Mutations in a minibinder against a Bacteroidota Arm DNA-binding domain

The target was an Arm DNA-binding domain-containing protein from Bacteroidota.

Target sequence: MKTQNCTFGVIFYLKKQKTTAEGKAPIYARVTADGKCTEISVKRSVAVSGWDAKKGLAKGSCEETAGLNRFLARFKAKIIAPTKNWYCREVR

Starting binder: NNFPNGSGGSAANYKSNNPLARRFVRLVRRPAREHRLRYRIFEEDGKAVADVKYDEATEFIAMSLAVRMKLVFSRATADFRDGILRMRLPLQ

Modelled complex:
């Protein structure tokens, strides 16, 4: 079974059209698998000014930012990686 | 929290001859039983519908289920509200 040709990616981005008056926008994950694309809310928000769009992470190293970035890392590890394995194995 | 009778992880007696619905049911039932989540599956307005209860400890399991569902079915939707994940799949 192959995993090298199974393209599977995730990026985190802000849905800026849902930005509040306080300047916060919800974070979404865009998951792609072999040309299929889907989006899911990660159920967290962050100030648009505090988001690094190139890295898909919150800027800075304060405790609140670190906590959010740890959550995003856990999202990848607990949801995305097992889903990639499942998809490549079961769906092909 | 206010799921109908049968919330012991095998509540869904929903049955369909539609192959899309059968696959939808399998995608919900297996992980819900594995993680002992409460769920129900029914049909409404030409759609297969699944409600899966989650809490803070099982939030990532519910999110993983939603991602898998949307990767398999591009027309599927997933909404998180008040500790319930509702997924819908048009059957037509």

None of these binders was made or tested, and all structures and binding effects are predictions.

The first variant carried Val67Gln in the binder's second helix, where valine packed against the target's strand residues Val31 and Ile40. The mutation was predicted to hurt binding severely. No reliable pose emerged, probably because a polar amide suited this hydrophobic patch poorly.

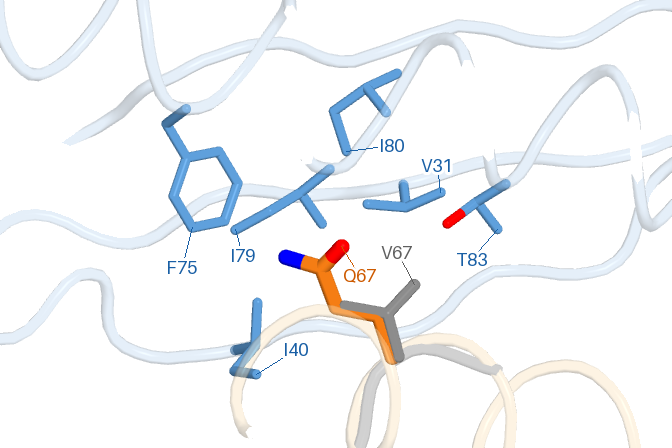
Val67Gln laid onto the starting pose near target Val31 and Ile40, with the old side chain gray, the new one orange and target residues blue. Throughout, dashed lines are the polar contacts of just the one model drawn; a bond that most other predictions lack is treated as absent in the text.

Leu71Phe, in the same helix, replaced a leucine resting on target Phe8, Ala33 and Thr38. It was classed as reducing predicted affinity. The ring reached target Val31, Thr32 and Tyr87 but left Phe8, and binder Val67 and Lys70 lost some packing, suggesting that its bulk shifted the helix.

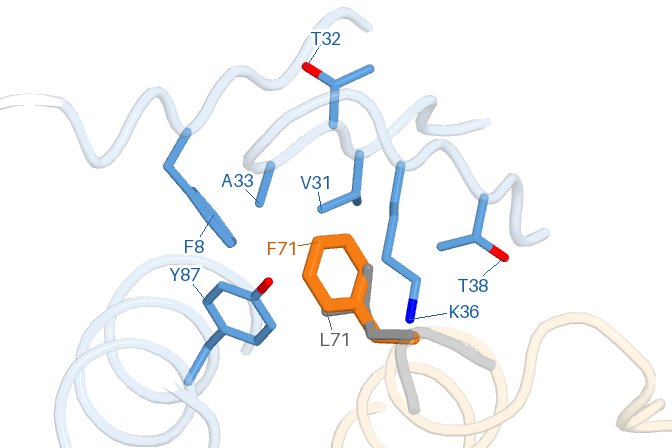
Leu71Phe with target Phe8, Val31, Ala33 and Tyr87.

Leu71Gln changed that leucine together with Phe80Tyr, at a binder strand position touching target Ile40 and Lys43. The computed consequence was a large loss. The complex could not be modelled with confidence. Both mutations added polarity at packing sites, and their effects could not be separated.

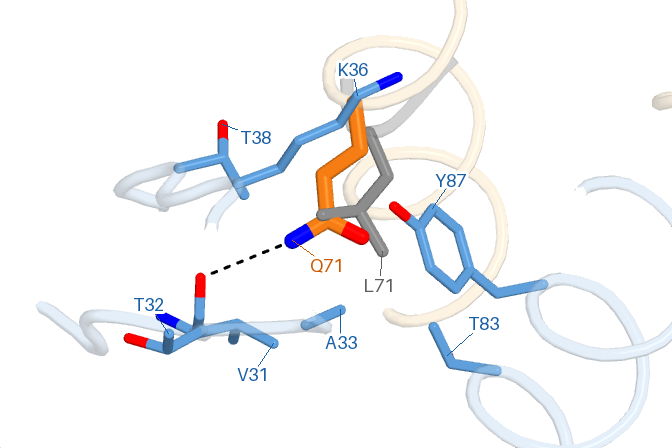
Leu71Gln near target Val31, Ala33 and Thr38.

Ser64Ala and Arg68Leu altered the second helix, where the serine grazed target Ile79 and Thr83 and the arginine lay against Trp86. This variant was expected to bind more tightly than the starting design and became the incumbent, the best design so far. Ala64 packed on target Ile79 and Trp86 and made a backbone hydrogen bond to Thr83, while Leu68 contacted Trp86 and Tyr87. Nonpolar side chains plausibly sat better against this target helix, although neither mutation was tried alone.

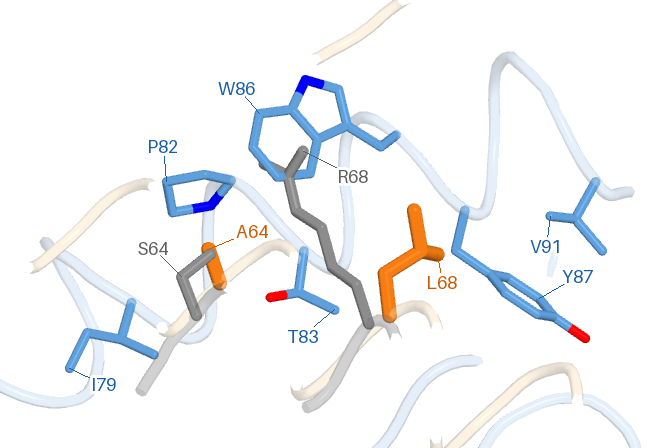
Ser64Ala and Arg68Leu with target Ile79, Thr83, Trp86 and Tyr87.

Leu68Phe enlarged the new leucine beside target Trp86 and Tyr87. The mutant looked like an improvement in the model and was carried forward. Phenylalanine kept both neighbors and reached target Glu90, while binder Leu65 came against Trp86. A flat ring probably covered this aromatic surface more fully.

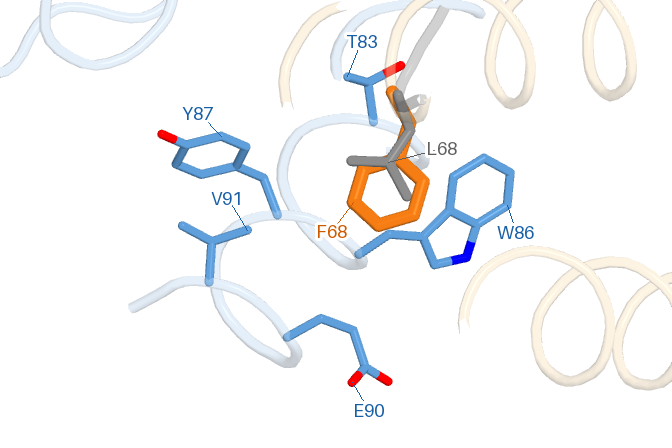
Leu68Phe with target Trp86, Tyr87 and Glu90.

Arg30Trp, in the binder's first helix, removed an arginine that formed a salt bridge with target Glu90 but also lay against the like-charged Arg89. Predicted binding appeared unchanged, and the incumbent stayed. Tryptophan packed on target Trp86 and Arg89, and binder Arg23 and Arg26 paired with Glu90, perhaps compensating for the lost bridge.

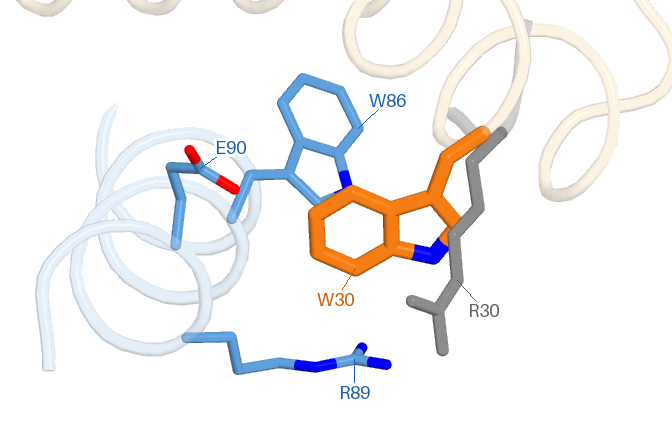
Arg30Trp with target Trp86, Arg89 and Glu90.

Lys70Arg was combined with Leu71Ser. The lysine touched target Thr38 and hydrogen-bonded to the Glu39 backbone, and the leucine now lay on Phe8, Ala33, Lys36, Cys37 and Thr38. The pair was classed as affinity-reducing in the prediction. Arginine reproduced the lysine's contacts, whereas serine touched only target Tyr87, making lost packing on the strands the likelier cause.

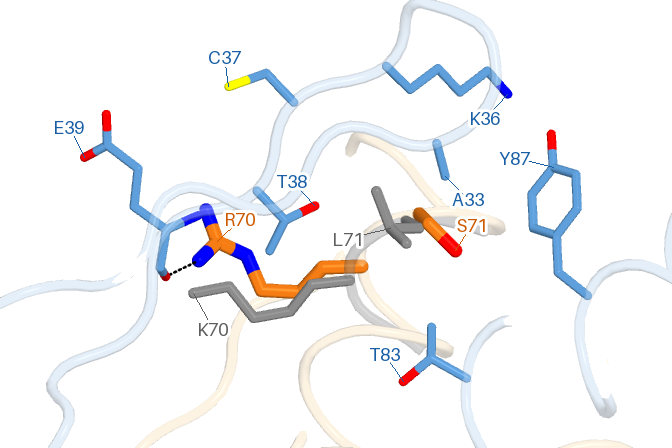
Lys70Arg and Leu71Ser near target Thr38, Glu39 and Tyr87.

Glu34Pro and Leu71Ile replaced the same leucine and a first-helix glutamate that formed a hydrogen bond with target Trp86 and a salt bridge with Arg89. The modelled result was a loss of binding strength. Proline made no lasting target contact, and isoleucine left Phe8, Ala33 and Lys36 for Val31 and Tyr87. The missing bridge, proline's disruption of a helix or isoleucine's branched shape could each have contributed.

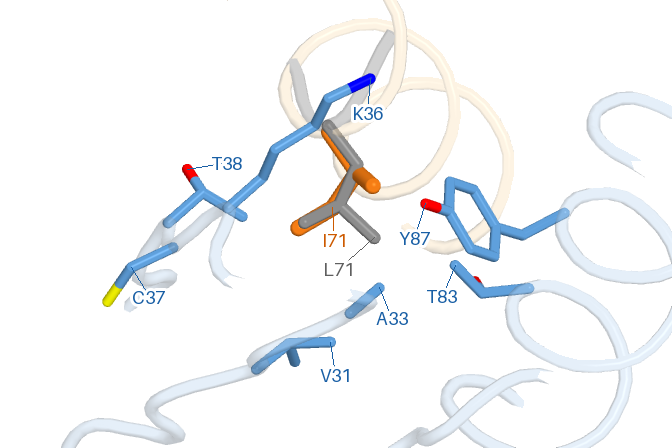
Leu71Ile with target Val31, Cys37, Thr38 and Tyr87.

Arg30Lys kept a positive charge at the binder position facing target Arg89 and Glu90. The variant was expected to bind about as well as the incumbent and was not retained. Lysine preserved the Glu90 salt bridge and avoided Arg89, so relieving that repulsion apparently mattered little.

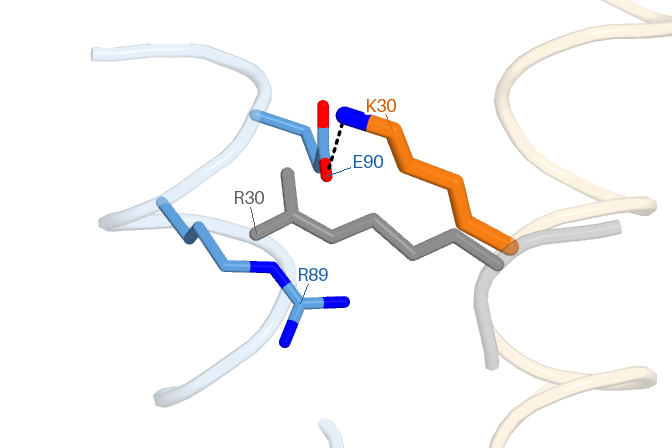
Arg30Lys with target Arg89 and Glu90.

Glu34Trp and Val67Gln changed the binder's partner for target Trp86 and Arg89 and its valine on Val31 and Ile40. The mutant looked like a large step backward in the prediction. Tryptophan packed on target Trp86 without replacing the salt bridge, and glutamine hydrogen-bonded to Thr38 but did not pack on Val31. Given its earlier result alone, Val67Gln may have accounted for much of the loss.

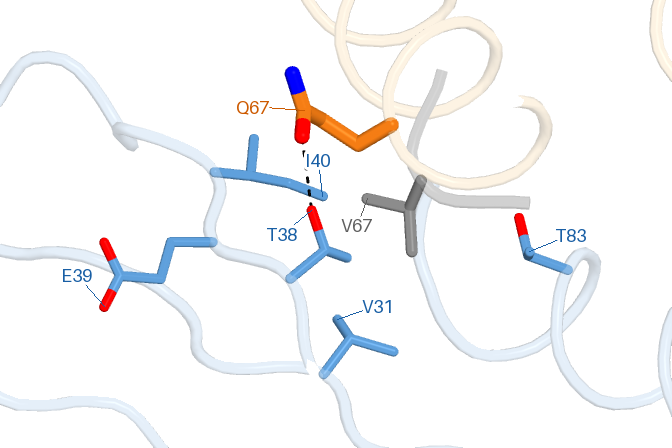
Val67Gln with target Val31, Thr38 and Ile40.

Glu34Ile was paired with Leu71Phe, again removing the bridge to target Arg89 and the leucine on the target strands. This was predicted to hurt binding greatly. Isoleucine had no stable partner, although phenylalanine kept all the leucine's neighbors and added target Val31, Thr32 and Tyr87. Wider contact evidently did not ensure a better fit. The loss exceeded that from Leu71Phe alone in the starting design, hinting that Glu34 mattered.

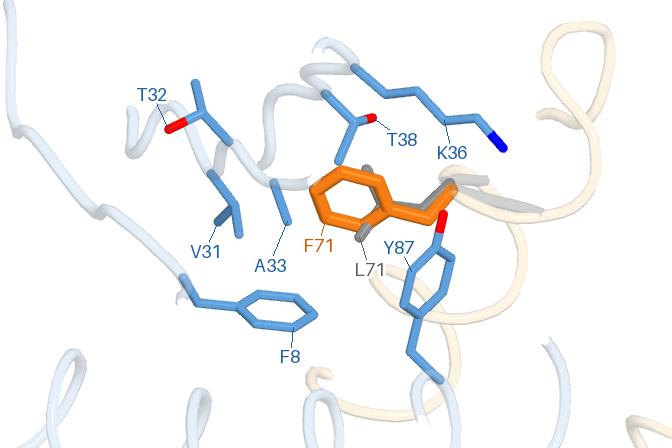
Leu71Phe with target Phe8, Val31, Thr32 and Tyr87.

Leu71Met changed only the leucine lying between target Phe8 and Thr38. Its computed classification was affinity-neutral, and leucine was kept. Methionine traded target Phe8 and Cys37 for Val31 and Thr32. A flexible hydrophobic chain of similar size could presumably adapt to the site.

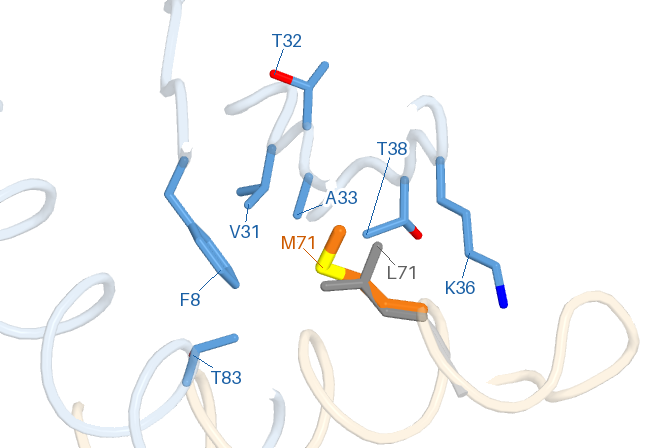
Leu71Met with target Val31, Thr32, Ala33 and Thr38.

Asn13Asp altered a binder loop residue with no persistent target contact, and Phe60Glu replaced a second-helix ring packed on the target's Phe71, Arg74, Phe75 and Lys78. The predicted consequence was a gain, and both mutations entered the incumbent. Glu60 formed a salt bridge with target Arg74 and packed on Lys78 and Ile79, while Asp13 still had no regular partner. Charge pairing at this basic patch was the likelier explanation, though it was not isolated.

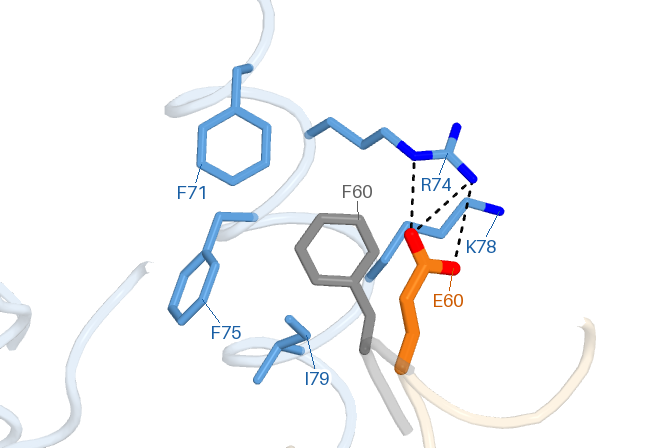
Phe60Glu with target Arg74, Lys78 and Ile79.

Glu34Arg reversed the charge facing target Arg89, and Leu65Ala shortened a binder side chain resting on Trp86. The variant was expected to bind far less tightly than the incumbent. Arg34 held no consistent contact, and Ala65 only brushed the target tryptophan. Charge repulsion and lost packing were both plausible causes.

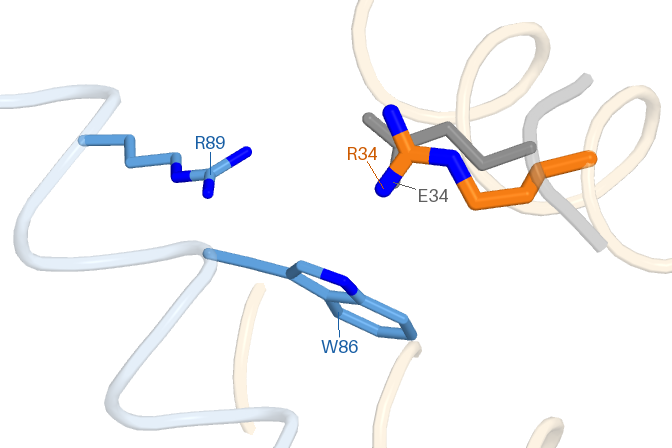
Glu34Arg near target Trp86 and Arg89.

Arg30Val and Lys70Trp replaced the arginine beside target Arg89 and Glu90 and the lysine contacting Thr38 and the Glu39 backbone. The mutant looked like an improvement in the model and became the incumbent. Valine packed on target Glu90, binder Arg26 hydrogen-bonded to the Glu90 backbone, and tryptophan lay on Thr38 without the lysine's hydrogen bond. These contacts did not clearly explain the gain or assign it to either mutation.

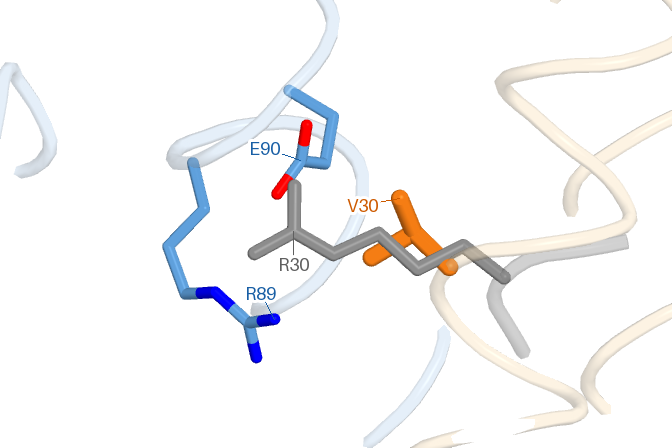
Arg30Val with target Arg89 and Glu90.

Ala64Leu enlarged the alanine seated against target Ile79, Pro82, Thr83 and Trp86, and Trp70Tyr changed the ring on Thr38. The pair was predicted to hurt binding severely and was discarded. No dependable pose was obtained. Leucine may have been too large where the helices approached closely, although a contribution from tyrosine could not be excluded.

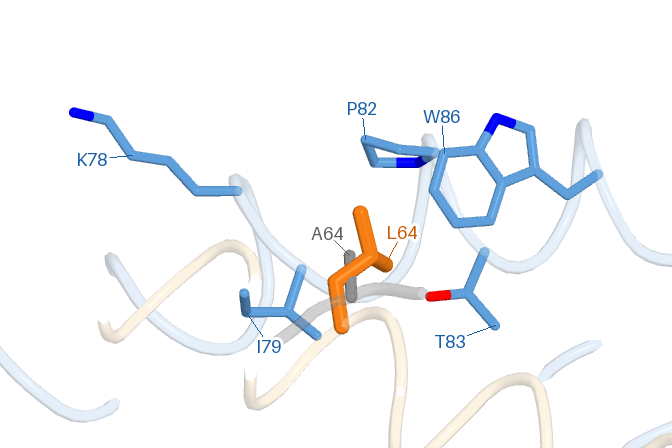
Ala64Leu near target Ile79, Pro82, Thr83 and Trp86.

The best design carried Asn13Asp, Arg30Val, Phe60Glu, Ser64Ala, Arg68Phe and Lys70Trp. It had a confidently modelled interface and was predicted to bind far better than the starting design.

Final binder: NNFPNGSGGSAADYKSNNPLARRFVRLVRVPAREHRLRYRIFEEDGKAVADVKYDEATEEIAMALAVFMWLVFSRATADFRDGILRMRLPLQ

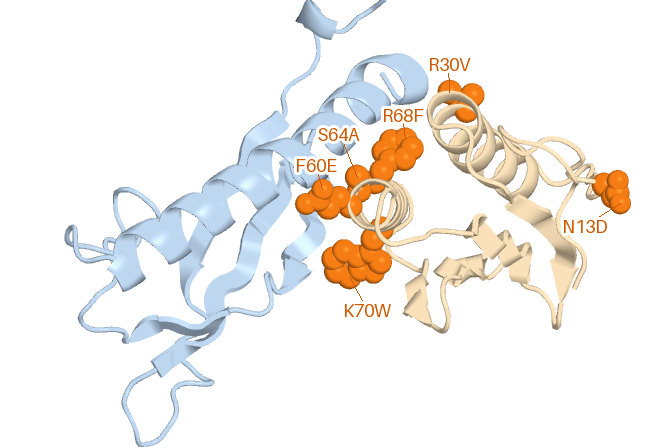
The final complex, with the target pale blue, the binder pale orange and side chains that differ from the start as orange spheres.

Overall, the predictions favored a binder helix presenting a nonpolar face to both the target's strands and its Trp86 helix. On the strand side, they favored valine at binder position 67, near target Ile40, and leucine or methionine at 71, over Val31, Ala33 and Thr38. On the helix side, they favored a small alanine at binder position 64 and phenylalanine at 68 against target Trp86 and Tyr87, with Leu65 alongside. At the edges, the preferred designs placed binder Glu60 opposite target Arg74, Glu34 opposite Arg89 and Trp70 on Thr38, while binder position 30 tolerated varied side chains.

The binder changes to avoid, by these predictions, were glutamine at 67 and phenylalanine at 71. Polar residues or isoleucine at 71, added bulk at 64 and replacement of Glu34 also fared poorly, although each was examined only alongside another mutation.